Q: The target is the secretion system C-terminal sorting domain-containing protein from Bacteroidota.

Target sequence: MVRISIFDLENDLLEQGLSSDHSDNSMLEIYPNPTSSSIRIKNLFSTFEQSAFILYDMTGRVVMKHQIPNGIFTFELDLGMLANGVYQLQIRTANTLQTRKIILEH

Starting minibinder: MSELDRLQETYEEYIADLEEALRVLSGEGDEALYARNFGSAIPPYDGSPPLTPEDYRNPAILRSILALNRRMRDEVIARKAAQ

Folding the sequences together gives this model.
Amino acid sequence: MVRISIFDLENDLLEQGLSSDHSDNSMLEIYPNPTSSSIRIKNLFSTFEQSAFILYDMTGRVVMKHQIPNGIFTFELDLGMLANGVYQLQIRTANTLQTRKIILEH
Amino acid sequence: MSELDRLQETYEEYIADLEEALRVLSGEGDEALYARNFGSAIPPYDGSPPLTPEDYRNPAILRSILALNRRMRDEVIARKAAQ
């Protein structure tokens, strides 16, 4: 039976007890956005610690997921293999969630 | 804008694109947008089989994805109301 992965996003969101963080909206810079290939994610005031990113497409599928190395301020994602469209990037720690819309046009 | 506001906006954009895709399958709508959104297969990170362009031409699959995005939007709205 071919499994359709649309339920990964639903399960992740429903299982999280993460709060909205109004005061932290300006901690990340992501550029360029829109992008034709890659984006750079920069944490403005601190290094990434115990963090992961997850990139979802519009069907709820996880199309990229990795731990972020501790102690860096910036990392780059190569999106050149992905179809054009709108993606949801999440940066997660144990108790925080930050989300950004990524527009890919190549 | 709060992170829940950003999530809601993303789901609303997905909902709009999926509704337009269903219009395209019924013979109306923006075929260029449809081809952009559903014209290729992308392997998921977790190794699940990708949805293909053939799959997306099945309106039942598009309606299932649309229902998921509507549920996620409604959950975000409920979480915002509970703060």

A: All structures and binding outcomes here come from computed models of the complex, not from measurements.

Q: The first candidate is T10I/L51Y. The binder's Thr10, in helix 1, rests against target Gln88, and its loop residue Leu51 against target Ile4 and Thr59. What happens?

A: The pair is predicted to impair binding, so the starting design remains the baseline. No reliable bound arrangement emerges, leaving no new contacts to show which mutation is responsible.

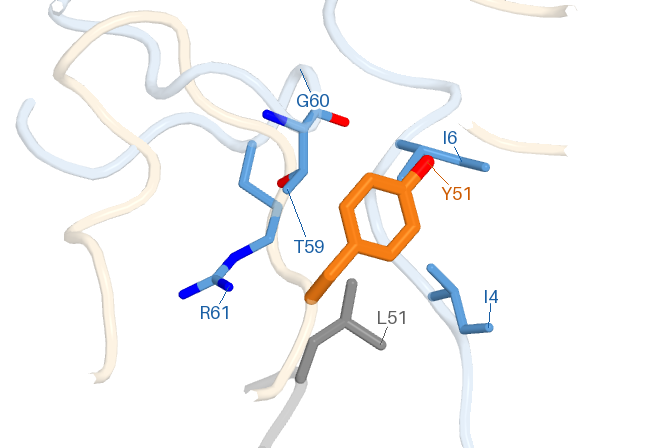
L51Y overlaid on the earlier pose near target Ile4, Thr59 and Arg61, with the old side chain gray, the new one orange and target residues blue. Only one of the repeated predictions is pictured each time, with dashes for its possible hydrogen bonds; the text follows the consensus of the predictions, so the two can differ.

Q: What about P44D, at a loop proline that lies against target Arg61?

A: The modelled interface deteriorates sharply, and the binder's placement becomes uncertain. Aspartate might seem a natural partner for arginine, but proline also restricts the backbone, and the loop may depend on that stiffness.

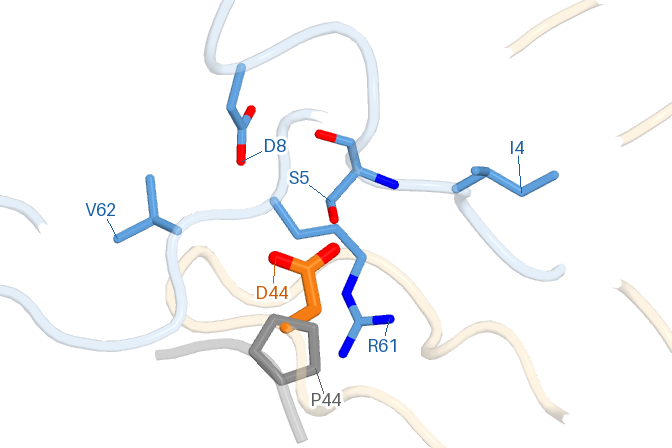
P44D overlaid on the earlier pose, near target Asp8, Arg61 and Val62.

Q: Y45F/L51Y changes Leu51, beside target Ile4 and Thr59, along with Tyr45. That tyrosine lies along target Val62 to Lys65, pairs backbones with Val62 and hydrogen-bonds to the Lys65 backbone. How does it fare?

A: Affinity is expected to fall steeply, with no dependable model of the complex. Phenylalanine lacks tyrosine's hydrogen-bonding hydroxyl, but this double mutation cannot establish that as the cause.

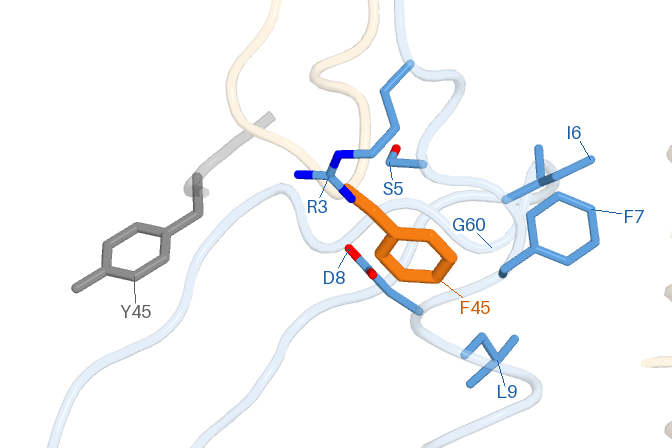
Y45F overlaid on the earlier pose, near target Ser5, Ile6 and Asp8.

Q: Y14F/L51Y combines the same Leu51 mutation with one in helix 1, where Tyr14 touches target Asp57, Met58 and Val86 and hydrogen-bonds to the backbones of Val86 and Gln88. What is the result?

A: This candidate is predicted to improve binding and becomes the baseline. Phe14 sits among target Met58, Val86 and Tyr87, while Tyr51 meets target Thr59 and Arg61. Binder Asp46 also no longer lies near the like charge of target Asp8.

A plain aromatic ring plausibly suits the largely nonpolar patch around target Met58. Since L51Y also appears in two setbacks, Y14F is the tempting explanation, but neither is tested alone.

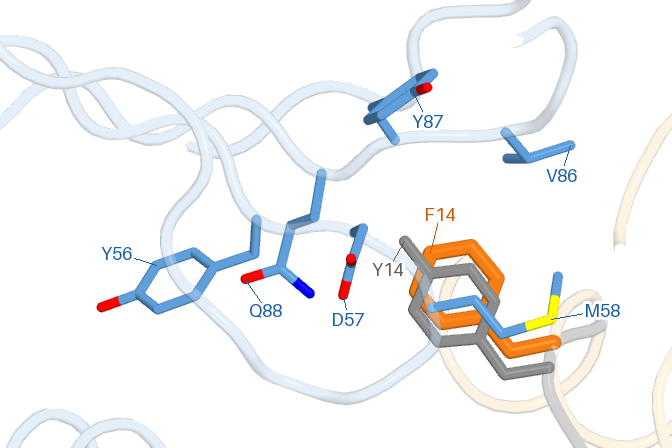
Y14F with target Asp57, Met58, Val86, Tyr87 and Gln88.

Q: In P44E/R79M, Pro44 starts against target Arg61, while Arg79 in helix 4 touches target Leu14 and hydrogen-bonds to the Leu13 backbone. What follows?

A: A large loss of affinity is expected, and the binder finds no convincing position. Both acidic replacements for Pro44 now accompany losses, which fits a structural role for proline, though methionine also gives up arginine's hydrogen-bond donors.

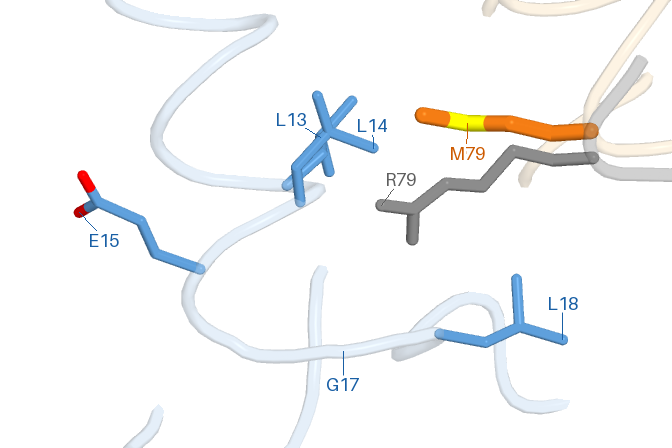
R79M with target Leu13, Leu14 and Leu18.

Q: And I42N/P50D? In the binder's loop, Ile42 nestles among target Val63, Ala83 and Tyr87, while Pro50 only grazes target Arg61.

A: These mutations are predicted to impair binding severely, leaving no trustworthy contacts to read. A polar amide probably suits isoleucine's hydrophobic site poorly, and removing a proline may loosen the loop.

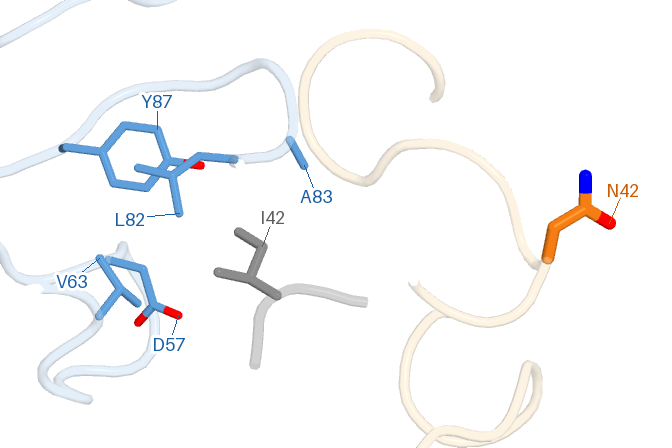
I42N overlaid on the earlier pose, near target Val63, Ala83 and Tyr87.

Q: E75A changes a helix 4 glutamate that has no consistent target contact in the baseline. Does it matter?

A: The modelled interface improves greatly, and E75A is carried forward. Ala75 rests against target Leu13 and Leu14. Elsewhere, binder Tyr11 gains a hydrogen bond to target Gln88, Leu68 reaches target Phe7, and Arg79 reaches target Gln16.

Here a single mutation earns the credit. Glutamate is costly to bury beside leucines, so a small, nonpolar, helix-friendly alanine probably lets the two surfaces settle together.

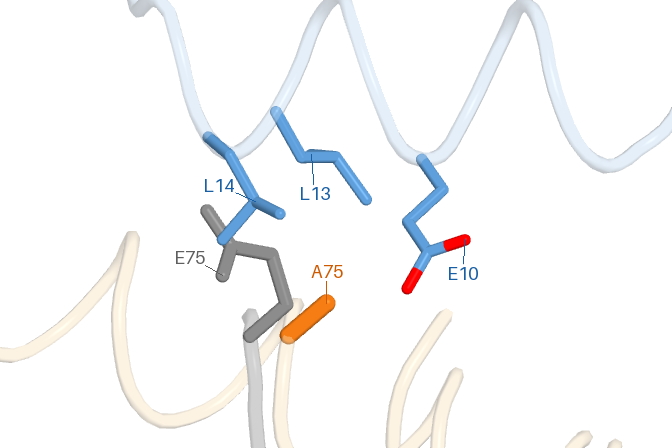
E75A with target Glu10, Leu13 and Leu14.

Q: Next is D17S/R71D. Asp17 brushes target Met58 and Val86, while Arg71 lies against target Phe7 and forms a salt bridge with target Glu10. What do the models say?

A: The pair is expected to reduce affinity substantially. The binder adopts a different pose, with Asp71 against target Lys101 and Ser17 lacking a stable partner. Reversing the charge that faces target Glu10 likely disfavors the original arrangement, although D17S may contribute.

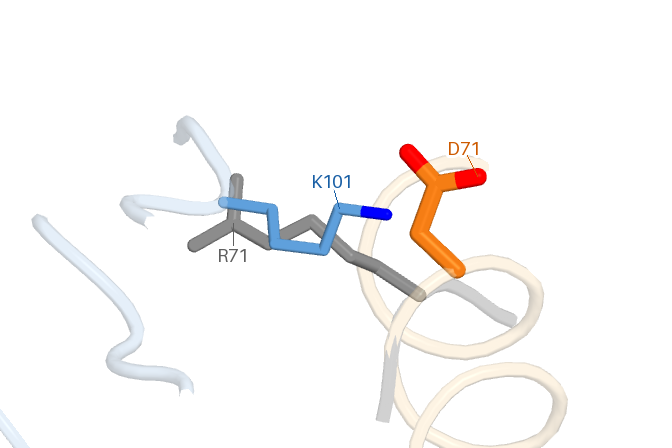
R71D near target Lys101, with the old binder overlaid on the new pose.

Q: How about M1R/P50Y? The backbone of Met1 hydrogen-bonds to target Asp24, and Pro50 makes only glancing contact with target Arg61.

A: Predicted binding is much poorer, and the docking is uncertain. The old contacts do little to explain this, since one uses the backbone and the other is marginal.

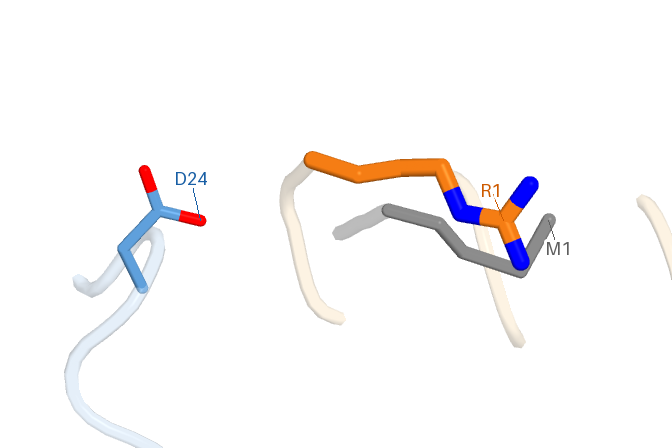
M1R with target Asp24.

Q: Y51V/R71K replaces the tyrosine on target Thr59 and Arg61, and the arginine on target Phe7 and Glu10. What comes of that?

A: The modelled interface deteriorates markedly. Val51 touches target Ile4 instead, and Lys71 keeps the salt bridge but loses target Phe7. Despite some new contacts elsewhere, binder Leu68 also leaves Phe7, and Ala75 leaves target Leu14. Keeping the charge is apparently not enough; the broader surface of tyrosine, arginine or both may matter.

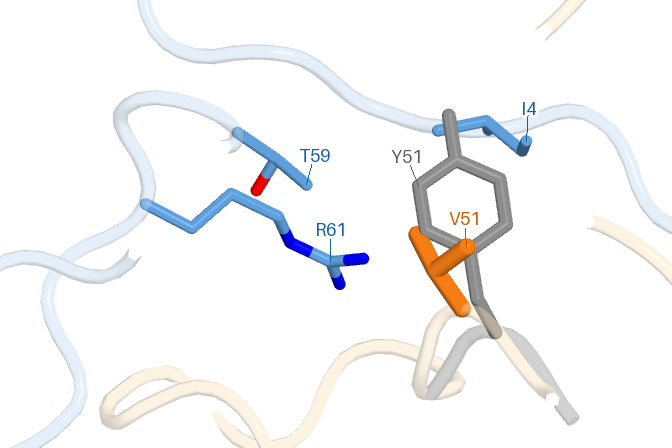
Y51V with target Ile4, Thr59 and Arg61.

Q: What does M1Q/A75E do? Met1 has its backbone bond to target Asp24, and Ala75 sits against target Leu13 and Leu14.

A: It is predicted to impair binding heavily, with no well-defined complex. Returning a charge to the leucine patch is the likely problem, given the effect of E75A alone, though a cost from M1Q cannot be excluded.

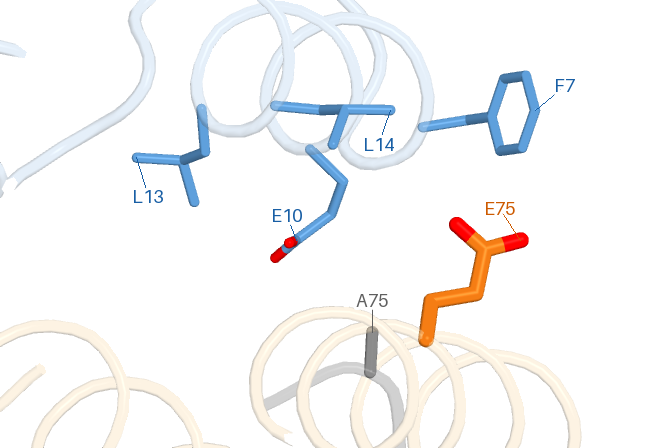
A75E with target Phe7, Glu10, Leu13 and Leu14.

Q: M1R/E3D alters that same Met1 and also Glu3, which touches target Gln98, hydrogen-bonds to the Thr99 backbone and forms a salt bridge with Arg100. How does it compare?

A: Expected affinity drops far below the baseline, and the binder cannot be placed reliably. Aspartate may be too short to make both of glutamate's polar interactions. However, M1R also features in an earlier large loss, so the blame is unresolved.

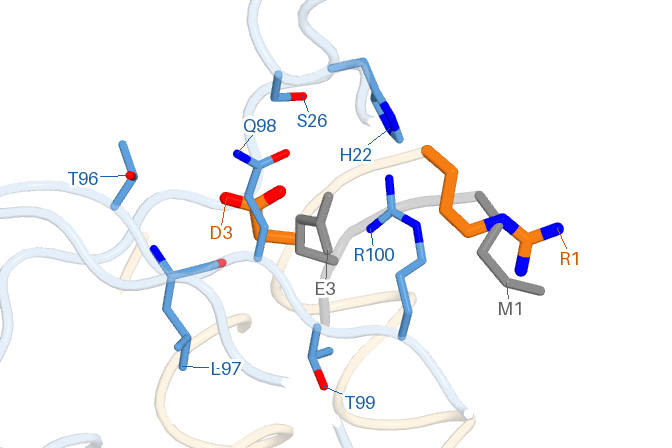
E3D and M1R with target His22, Gln98, Thr99 and Arg100.

Q: Consider L7Y/I42V. Leu7 in helix 1 contacts target Gln88 and Thr99, and Ile42 contacts target Val63, Ala83 and Tyr87. What is the effect?

A: Together they are expected to reduce affinity greatly, and no credible pose results. Tyrosine could crowd the helix against the target's strands, or valine could underfill the hydrophobic site.

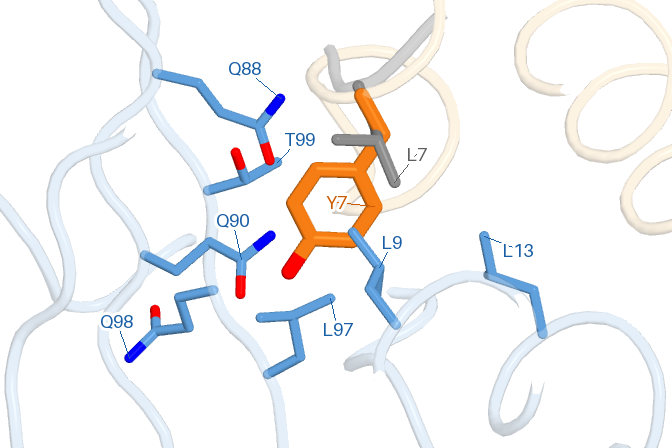
L7Y overlaid on the earlier pose, near target Gln88, Gln90 and Thr99.

Q: T10I/L18I puts two isoleucines in helix 1, where Thr10 meets target Gln88 and Leu18 meets target Met58. What happens?

A: The pair is expected to enhance affinity, and both join the baseline. Ile10 spans target Gln88, Arg100 and Lys101, whereas Ile18 only skims Met58. Isoleucine may pack well against the carbon-rich stems of those long polar side chains. Still, neither mutation is isolated, and T10I also belongs to the unfavorable first candidate, so context seems to matter.

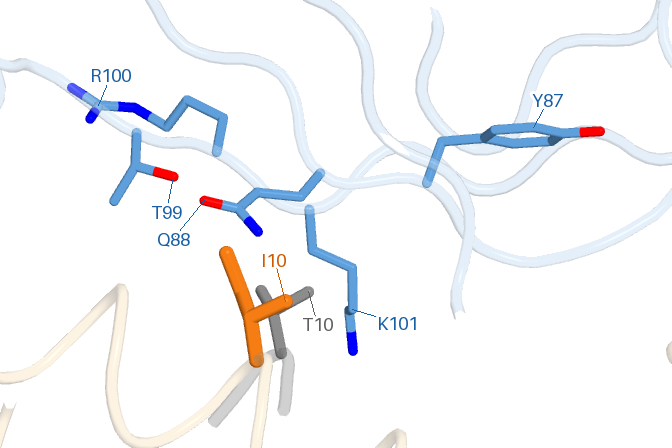
T10I with target Gln88, Thr99, Arg100 and Lys101.

Q: And Y45F/L68V? Tyr45 now pairs backbones with target Val62 and touches Val63 and Lys65, while Leu68 in helix 4 leans on target Ile6 and Phe7.

A: The modelled interface deteriorates badly, to the point that no clear pose remains. Y45F again accompanies a large loss, yet this baseline shows no hydrogen bond from the Tyr45 hydroxyl to the target, so the contacts leave the reason open.

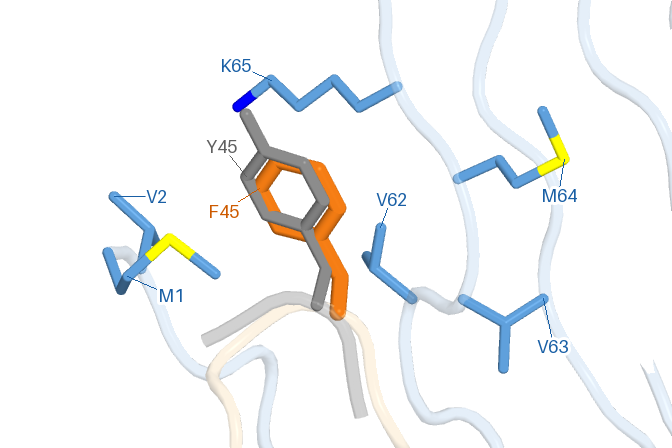
Y45F with target Val62, Val63, Met64 and Lys65.

Q: Y51L/A75E restores two starting residues. At present Tyr51 touches target Thr59 and Arg61, and Ala75 touches target Leu14. Where does that lead?

A: The reversal is predicted to impair binding strongly. Leu51 keeps target Thr59 but trades Arg61 for Ile4, and Glu75 scarcely reaches target Leu14. Binder Leu68 and Arg71 both lose target Phe7. This fits the idea that glutamate hinders the seating of helix 4, though losing the tyrosine may add to the cost.

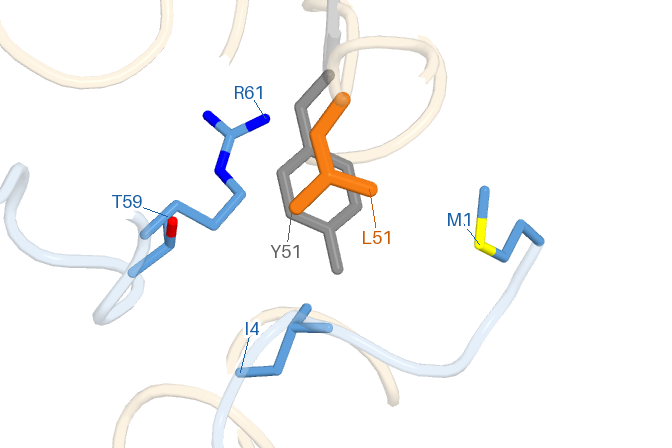
Y51L with target Ile4, Thr59 and Arg61.

Q: What of N37P/A82R? Asn37 in helix 2 rests on target Met58, and Ala82 in helix 4 lightly touches target Gln16.

A: A steep decline in affinity is predicted, without a settled binding position. Proline lacks the backbone hydrogen that helices use for bonding, so it may distort helix 2. The part played by Arg82 is unknown.

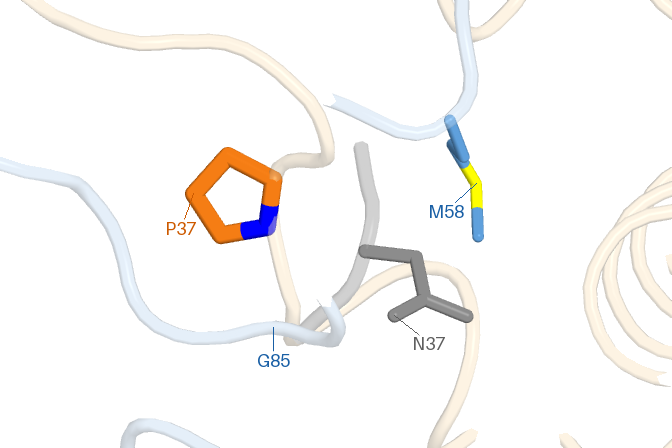
N37P overlaid on the earlier pose, near target Met58 and Gly85.

Q: S40G/L68V changes a loop serine that just brushes target Ala83, and the leucine on target Ile6 and Phe7. How does this candidate do?

A: The modelled interface improves, making this the baseline. Gly40 still only brushes target Ala83, and Val68 has just a faint contact with target Thr59. Binder Arg6 and Ile10 gain target Thr99, and Ile18 settles on target Met58, while Leu7, Arg36 and Phe38 of the binder give up some packing.

The local contacts do not explain the gain; a more flexible loop or a smaller side chain may let the binder reseat. L68V is evidently tolerable here, which casts more suspicion on Y45F in their earlier pairing.

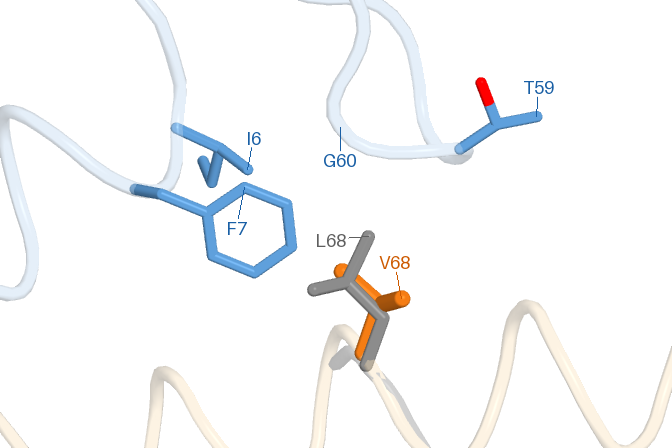
L68V with target Ile6, Phe7 and Thr59.

Q: E3S/Y45Q replaces the glutamate engaging target Gln98, Thr99 and Arg100, and the tyrosine lying along target Val62 to Lys65. What is the outcome?

A: It is expected to reduce affinity by a wide margin, so the baseline stands. Ser3 moves to target His22, Ser23 and Leu97, making hydrogen bonds but no salt bridge. Gln45 keeps the backbone pairing with target Val62 but loses Lys65. Binder Arg6 also loses target Arg100, and Arg71 loses target Phe7. The new contacts near the binder's N-terminus apparently cannot make up for the missing charge pair, aromatic ring or both.

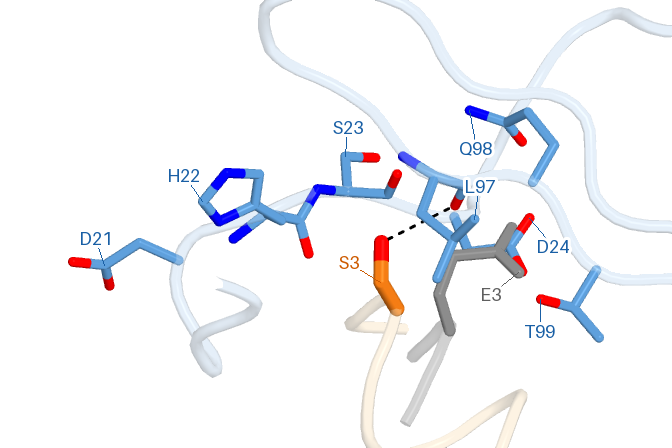
E3S with target His22, Ser23, Leu97, Gln98 and Thr99.

Q: Which design comes out best overall?

A: The one carrying T10I/Y14F/L18I/S40G/L51Y/L68V/E75A. Its interface is modelled with confidence, and it is predicted to bind far better than the starting design.

Final sequence: MSELDRLQEIYEEFIADIEEALRVLSGEGDEALYARNFGGAIPPYDGSPPYTPEDYRNPAILRSILAVNRRMRDAVIARKAAQ

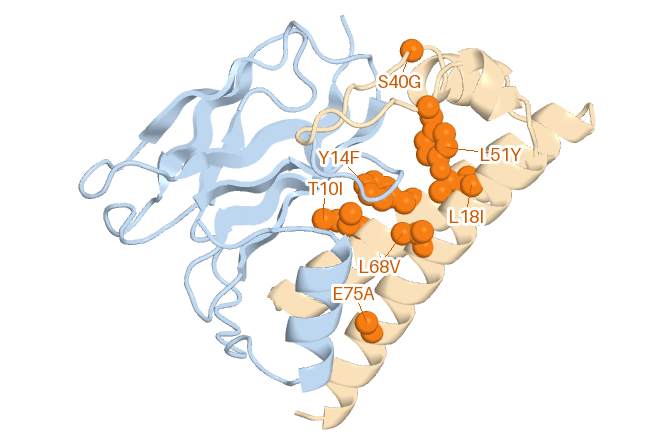
The whole final complex, with the target pale blue, the binder pale orange and side chains that differ from the start as orange spheres.

Q: What does this target want from a binder?

A: The predictions most clearly favor a small nonpolar residue at binder position 75, facing target Leu13 and Leu14, and proline at position 44, against target Arg61. Single mutations support both, whereas the other preferences are inferred from pairs.

In helix 1, the models favor Glu3 for reaching target Arg100, Leu7 against target Thr99, hydrophobic Ile10 across target Gln88, Arg100 and Lys101, and aromatic Phe14 on target Met58, Val86 and Tyr87. In the loop, they favor Ile42 against target Val63 and Tyr87, Tyr45 along target Val62 to Lys65, and Tyr51 on target Thr59 and Arg61. In helix 4, Arg71 offers both a charge for target Glu10 and a packing surface for target Phe7. Positions 40 and 68 can accept smaller residues together.

The predictions disfavor acids at binder positions 44, 71 and 75, a polar residue at 42, and proline within helix 2. They also counsel caution with conservative swaps at the main contacts, since E3D, I42V, Y45F and R71K each appear only in candidates with much weaker predicted binding.